Engineer: How does a nanobody grip a surface that mixes exposed strand backbone, greasy side chains and scattered charges? The target is a beta/gamma crystallin 'Greek key' domain-containing protein from Pseudomonadota.

Target sequence: MLKTKVIVASLLMLAWPAVMQGAQWDSVTNKMNPVMGEAVAYDRSDCTAPGGQGYMVFQDKPGVTYSYVGSVFNDKTSCITIGTRTRIRMYQHKDFKGKTKDIDNADYDAIKQEAFSGWWDDTMSSIKVWKK

Starting nanobody: QVQLQESGGGLVQAGGSLRLSCAASGNIFKILEMGWYRQAPGKEREFVASINDGGKTDYADSVKGRFTISRDNAKNTVYLQMNSLKPEDTAVYYCAVIVRESPDNFRMEMYWGQGTQVTVSS

The predicted pose of the binder on its target:
């Protein structure tokens, strides 16, 4: 629902129509859906978070870096969704070290989903996210 | 809606000590992890130390034996005791936390402080 009241939550209206736009929870699919400039990692290989558990949102915004995803999510990523026009680089180790995996979503309209198998399953320790 | 307030940075001679503090406030249901990172000019921000809600700690190899991380859960505050400081420890030190903002929203998100400068002179 497009409407919109969302915009007025707290800002002085100098804000444009959109207030804080970000990843949105979909209770029908149990997914946290990223927007452009975001990625969402999941513990489950089907990229769902039943009960709202087992996911973490990563964002391309100033002052935010993921040189470590934290012990709670380290080596747990089995699936990732990527917002429109967004690229990620996953790293095996902290501090952007070790083997890398790049995933690029050049689509303007659709979120990209990738489930992992083999050695990449449960391996990611750091990540970079960029808008394209 | 989480704010981090760092303190304790400054100028110190090599071999000296500093204690950094970082208090988290705002819309916090549970703090899952707190940590310290640092960034020297022209370099990537690197991991220094972390402590999770069960008290498990982790350290970068370059600081093991010299730095100690701790947390006070009642105050939502993390500390970094930095001993035997070296010129190569000179950096802006950033606090970061992974939080859950409500019991109904299990979104895990990382928040960052604005940093505190640590300068170790020879």
């Amino acid at each position: 629902m497009l409407k919109t009241k969302v915009i007025v939550a707290s800002l002085l209206m100098l804000a444009w129509p959109a207030v804080m736009q970000g990843a949105q929870w979909d209770s029908v699919t149990n997914k946290m859906n990223p927007v452009m400039g975001e990625a969402v990692a999941y513990d489950r290989s089907d990229c769902t978070a039943p009960g709202g558990q087992g996911y973490m949102v990563f964002q391309d915004k100033p002052g935010v870096t993921y040189s470590y995803v934290g012990s709670v999510f380290n080596d747990k990523t089995s699936c990732i969704t990527i917002g429109t026009r967004t690229r990620i680089r996953m790293y095996q180790h902290k501090d952007f070290k070790g083997k890398t995996k790049d995933i690029d979503n050049a689509d303007y309209d659709a979120i990209k989903q990738e489930a992992f198998s083999g050695w990449w399953d449960d391996t990611m320790s750091s990540i970079k996210v960029w808008k394209k | 809606q989480v704010q981090l307030q760092e303190s304790g940075g400054g100028l110190v001679q090599a071999g000296g000590s500093l204690r950094l503090s970082c208090a988290a406030s705002g819309n916090i249901f549970k703090i899952l992890e707190m940590g310290w990172y640092r960034q020297a000019p022209g370099k990537e921000r690197e991991f220094v130390a972390s402590i999770n809600d069960g008290g498990k700690t982790d350290y970068a190899d370059s600081v093991k034996g010299r730095f100690t991380i701790s947390r006070d859960n009642a105050k939502n505050t993390v500390y970094l005791q930095m001993n035997s400081l070296k010129p190569e420890d000179t950096a802006v030190y950033y606090c970061a936390v992974i939080v859950r903002e409500s019991p109904d929203n299990f979104r895990m998100e990382m928040y960052w402080g604005q940093g505190t400068q640590v300068t170790v002179s020879s």

Analyst: It must pair polar groups while covering nonpolar ones. Every structure and effect here comes from computed predictions rather than measurement. Numbering runs sequentially along each chain, without an antibody scheme.

Engineer: The binder's Met108, in CDR3, packs on the target's Phe73 and pairs backbones with Val57. What about Met108 to Leu?

Analyst: It is predicted to bind better and becomes the baseline. Leucine keeps the pairing and shifts onto the target's Met56, where a branched, less flexible side chain may settle more easily.

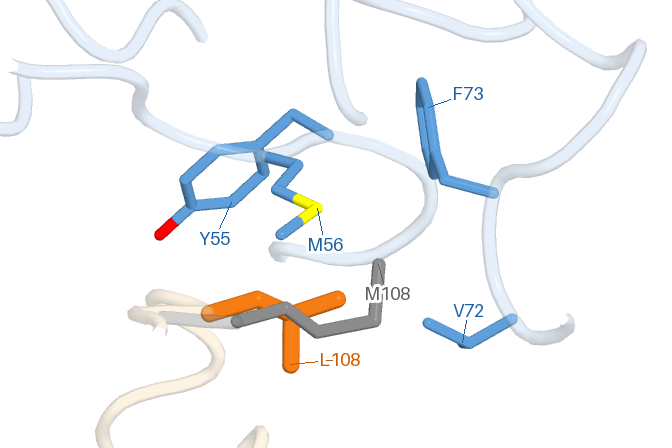
Met108 to Leu near the target's Tyr55, Met56, Val72 and Phe73, with the old side chain gray, the new orange and target residues blue. In every panel, a dashed line is a polar contact in that particular model; the text counts only contacts that most of the models share.

Engineer: Next are Leu108 to Ser and Met110 to Glu. Both CDR3 residues touch the target's Met56, and Met110 also reaches Tyr66.

Analyst: Predicted affinity is far lower, with no reliable placement. Polar groups probably suit this greasy patch poorly, though neither swap is isolated.

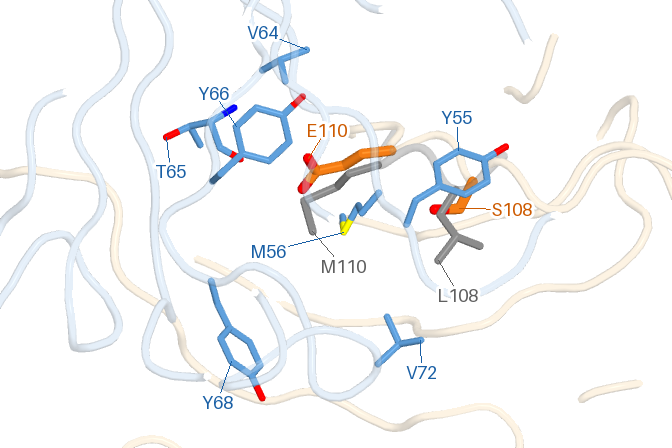
Leu108 to Ser and Met110 to Glu, overlaid on the baseline pose near the target's Met56 and Tyr66.

Engineer: And Glu33 to Asp with Phe106 to Asp? Glu33, in CDR1, touches the target's Gly70 and hydrogen-bonds to Ser71 and the Val72 backbone. Phe106, in CDR3, covers Gly51 through Gln53.

Analyst: The pair is computed to be strongly unfavorable. Asp33 holds the target's Ser71 but misses Val72, while Asp106 bonds to the Gly52 backbone. Losing the ring's cover may contribute.

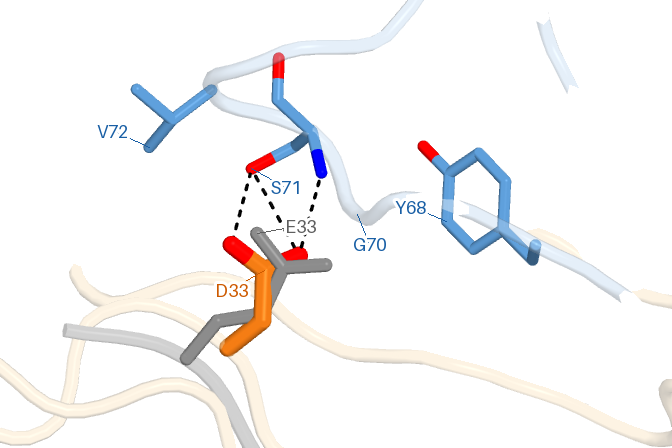
Glu33 to Asp near the target's Gly70, Ser71 and Val72.

Engineer: In CDR2, Ser50 grazes the target's Tyr68, and Asn52 grazes Ser71. What about Ser50 to Asp and Asn52 to Asp?

Analyst: Predicted affinity is about the same, so the baseline stays. Both aspartates only brush the target, presumably leaving their charges in water.

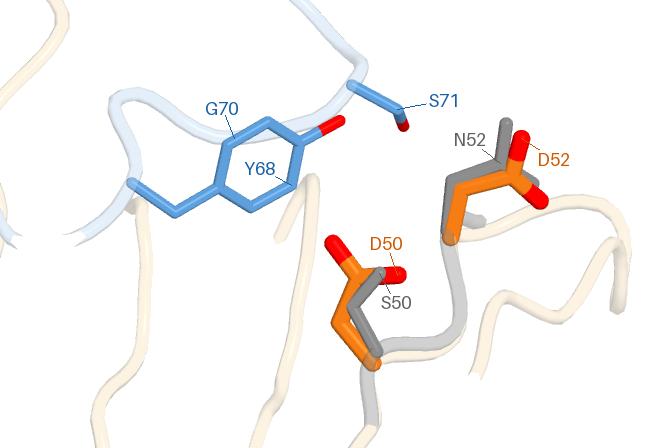
Ser50 to Asp and Asn52 to Asp near the target's Tyr68, Gly70 and Ser71.

Engineer: What of Arg107 to Leu? This CDR3 arginine lies against the target's Met32, Tyr55 and Val57, bonding to the Ala23 backbone and, through its own backbone, to Tyr55.

Analyst: It is predicted to bind much worse, and no dependable pose emerges. Leucine likely lacks the required reach and polar tip.

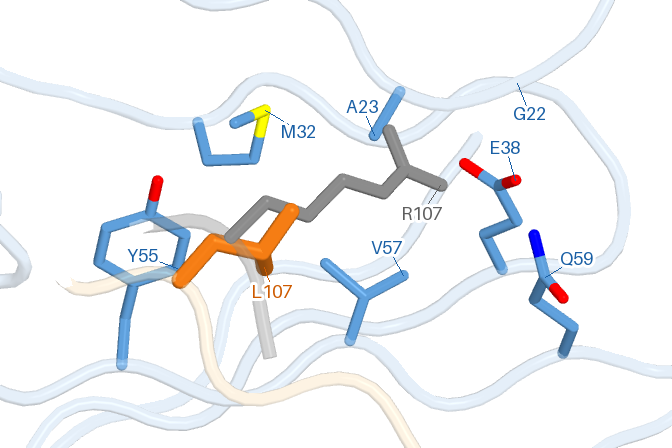
Arg107 to Leu near the target's Ala23, Met32, Tyr55 and Val57.

Engineer: Take Phe106 to His, over the target's Gly51 to Gln53 loop, with Glu109 to Thr. Glu109, also in CDR3, just reaches the target's Gln59.

Analyst: Predicted affinity is lower. His106 hydrogen-bonds to the target's Gln53 but leaves Gly51, and Thr109 makes no lasting contact. The new bond apparently cannot offset the losses.

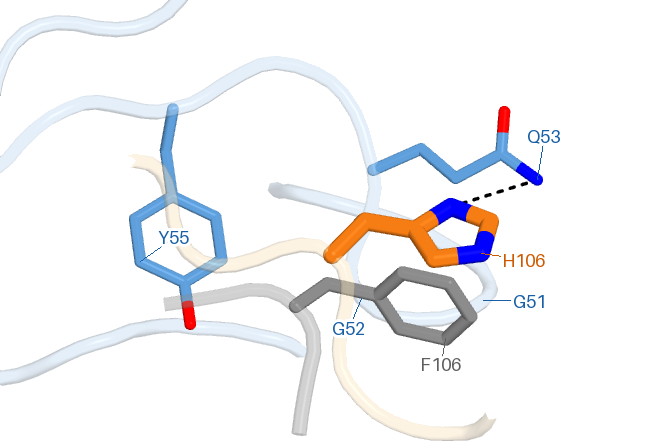
Phe106 to His near the target's Gly51, Gly52 and Gln53.

Engineer: How about Glu33 to Ile with Arg107 to Met? Their polar ends hold the target's Ser71 and Ala23, respectively.

Analyst: That is computed to be very unfavorable, and the binder's position becomes uncertain. Neither replacement can make those side-chain hydrogen bonds, so either could be responsible.

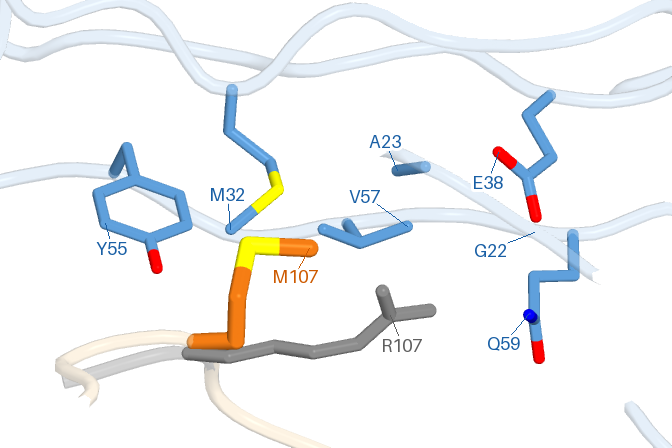
Arg107 to Met, overlaid on the baseline pose near the target's Ala23, Tyr55 and Val57.

Engineer: Suppose we combine Glu33 to Phe with Ser50 to Gly, changing the binder's bonds to the target's Ser71 and its light touch on Tyr68.

Analyst: The design is predicted to bind far worse. Phe33 rests on the target's Tyr68 and Gly70, Gly50 has no stable contact, and the binder's Asp58 loses its salt bridge to Lys94. Added packing seemingly cannot replace the polar contacts.

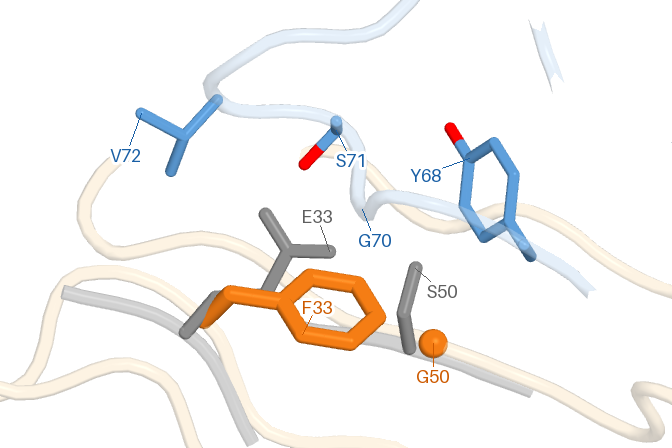
Glu33 to Phe and Ser50 to Gly near the target's Tyr68, Gly70 and Ser71.

Engineer: What about Glu33 to Asp with Asp58 to Trp? Glu33 holds the target's Ser71, while Asp58, in CDR2, pairs with Lys94.

Analyst: Predicted affinity is much lower, without a trustworthy pose. Shorter reach at 33 or uncharged bulk at 58 could explain it.

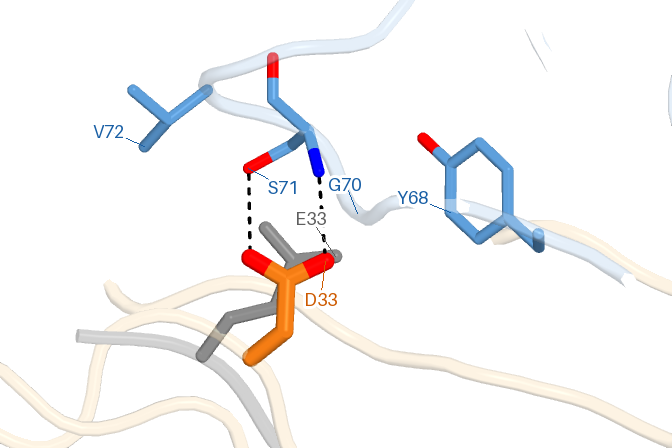
Glu33 to Asp near the target's Tyr68, Gly70, Ser71 and Val72.

Engineer: And Asp58 to Thr alone, at that salt bridge with the target's Lys94?

Analyst: It is computed to be strongly unfavorable. Threonine only skims the target's Tyr68 and Lys94, and the binder's Trp112 loses its bond to the Thr65 backbone. Position 58 appears to need a firm polar contact.

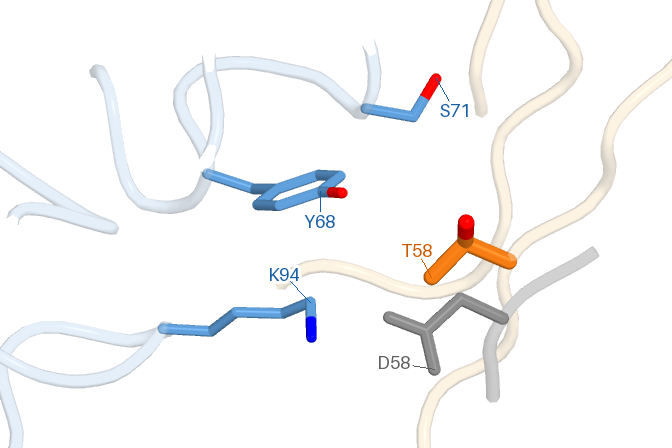
Asp58 to Thr near the target's Tyr68, Ser71 and Lys94.

Engineer: Next comes Asp58 to Trp with Met110 to Leu. The old residues meet the target's Lys94 and its Met56 and Tyr66, respectively.

Analyst: This is predicted to bind much worse, with no convincing arrangement. Losing the acid could suffice, so Leu110 cannot be judged separately.

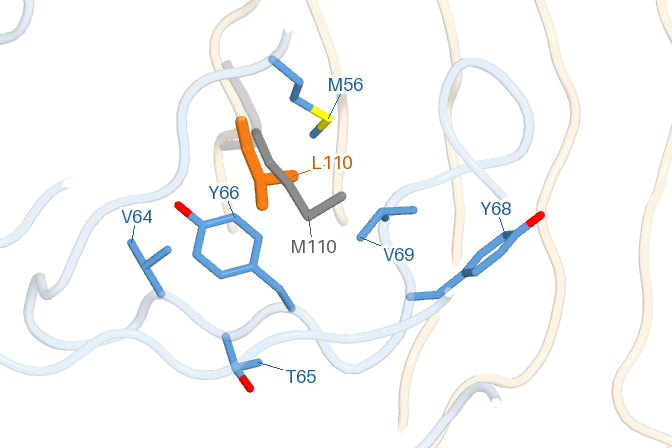
Met110 to Leu, overlaid on the baseline pose near the target's Met56 and Tyr66.

Engineer: The binder's Ile98, in CDR3, rests on the target's Met56 and Val72. What does Ile98 to Phe do?

Analyst: Predicted affinity is far lower, and the complex has no reliable geometry. The ring is probably too bulky for this spot.

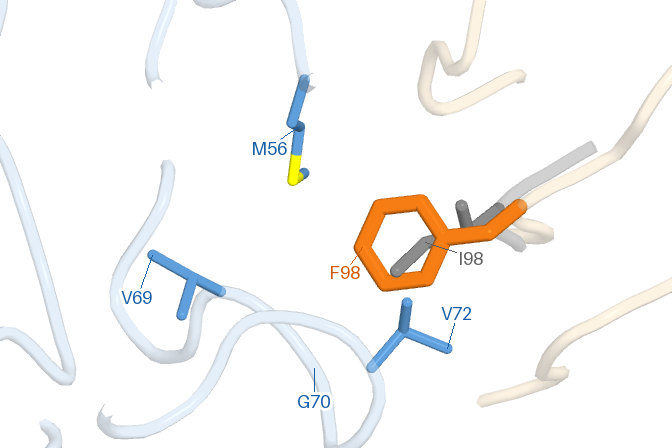
Ile98 to Phe near the target's Met56 and Val72.

Engineer: How about Phe106 to Ile, over the target's glycine-rich loop, with Glu109 to Asp, beside its Gln59?

Analyst: The combination is computed to be unfavorable. Ile106 bonds through its backbone to the target's Tyr55 but loses the loop packing, and Asp109 merely brushes Val57. A flat ring may cover glycines better.

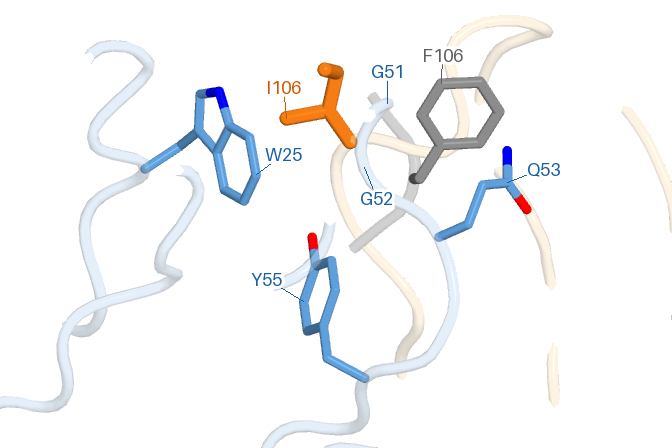
Phe106 to Ile near the target's Gly51, Gly52, Gln53 and Tyr55.

Engineer: Consider Asp58 to Glu with Leu108 to Phe. Asp58 pairs with the target's Lys94, and Leu108 touches Met56 while bonding to the Val57 backbone.

Analyst: The design is predicted to bind better, and both swaps enter the baseline. Glu58 trades the salt bridge for packing and a hydrogen bond on the target's Tyr68. Phe108 spans Gly54, Tyr55, Met56, Val72 and Phe73, pairing backbones with Tyr55 and Val57. Fuller packing plausibly helps, but the swaps' shares are unknown.

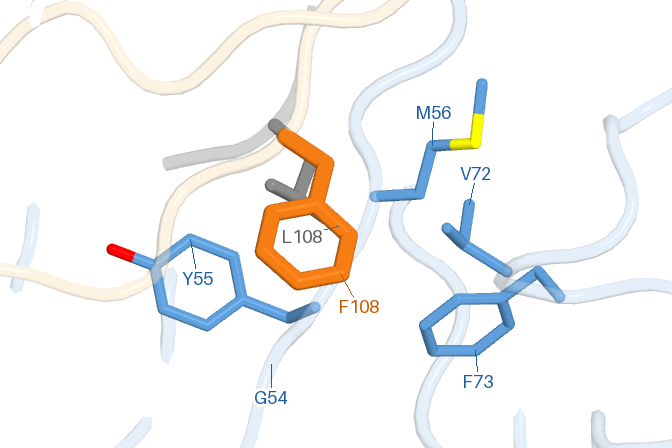
Leu108 to Phe near the target's Gly54, Tyr55, Met56, Val72 and Phe73.

Engineer: The binder's Ser50 still hardly meets the target's Tyr68. What about Ser50 to Tyr?

Analyst: Predicted affinity is much lower. Tyrosine packs on the target's Tyr68 and Ser71, but the binder's Glu58 loses Tyr68 and its Ile98 loses Met56. The ring seems to crowd out useful contacts.

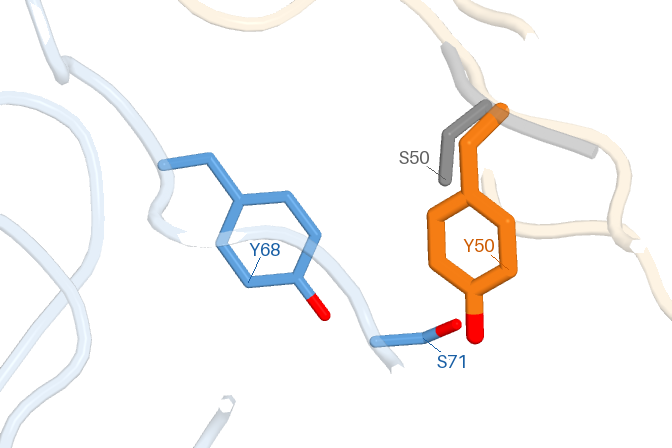
Ser50 to Tyr near the target's Tyr68 and Ser71.

Engineer: And Ile98 to Val with Met110 to Tyr? Both touch the target's Met56, with Ile98 also on Val72 and Met110 on Tyr66.

Analyst: Together they are computed to be highly unfavorable, leaving the pose unresolved. Valine might leave a gap, or tyrosine might overfill its space.

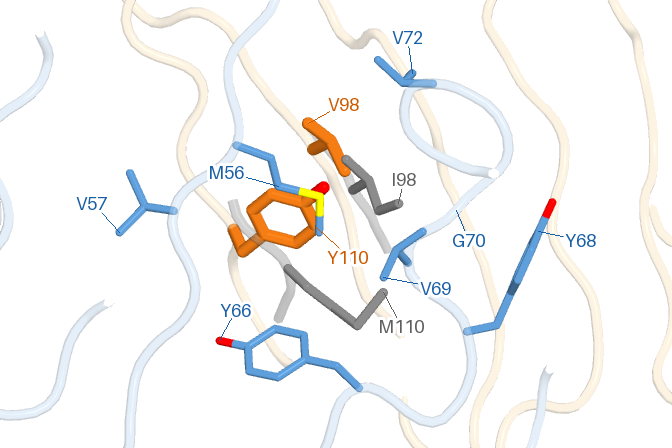
Ile98 to Val and Met110 to Tyr near the target's Met56, Tyr66 and Val72.

Engineer: What about Phe106 to Leu with Phe108 to Leu? The first ring covers the target's Gly52 and Gln53, the second its patch around Met56 and Phe73.

Analyst: It is predicted to bind far worse. Leu106 keeps the target's Gly52 and a bond to Tyr55, while Leu108 retains only the Val57 backbone pairing. Leucine served at 108 earlier, but giving up both rings probably uncovers too much surface.

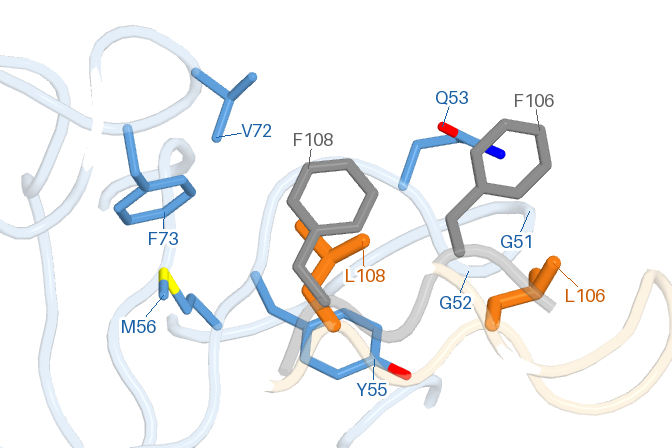
Phe106 to Leu and Phe108 to Leu near the target's Gly52, Gln53, Met56 and Phe73.

Engineer: Which design comes out best overall?

Analyst: The one carrying Asp58 to Glu and Met108 to Phe. Its predicted affinity is far higher than the start's, though the modelled interface is only moderately confident.

Its sequence: QVQLQESGGGLVQAGGSLRLSCAASGNIFKILEMGWYRQAPGKEREFVASINDGGKTEYADSVKGRFTISRDNAKNTVYLQMNSLKPEDTAVYYCAVIVRESPDNFRFEMYWGQGTQVTVSS

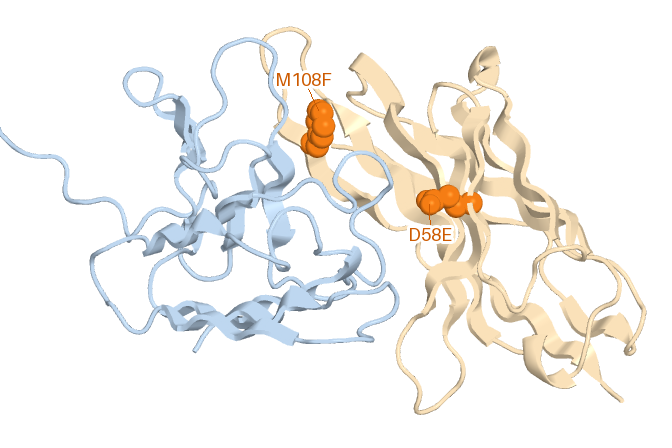
The final complex, with the target pale blue, the binder pale orange and side chains changed from the start as orange spheres.

Engineer: So what does this target want from a binder?

Analyst: The predictions favor a CDR3 that pairs backbones with the target's Tyr55 and Val57, with phenylalanines at 106 and 108, Arg107 between them, and Ile98 and Met110 against the target's Met56. They also favor Glu33 at the target's Ser71 and an acid at 58 reaching Tyr68 or Lys94. Support for 33, 106 and 110 comes only from paired swaps. The binder's framework residues Tyr37, Glu44, Arg45, Phe47 and Trp112 also make contact but are untested. The predictions argue against bulky rings at 50 or 98, leucine at 107, removing the acid at 58, and probably polar side chains on the Met56 patch.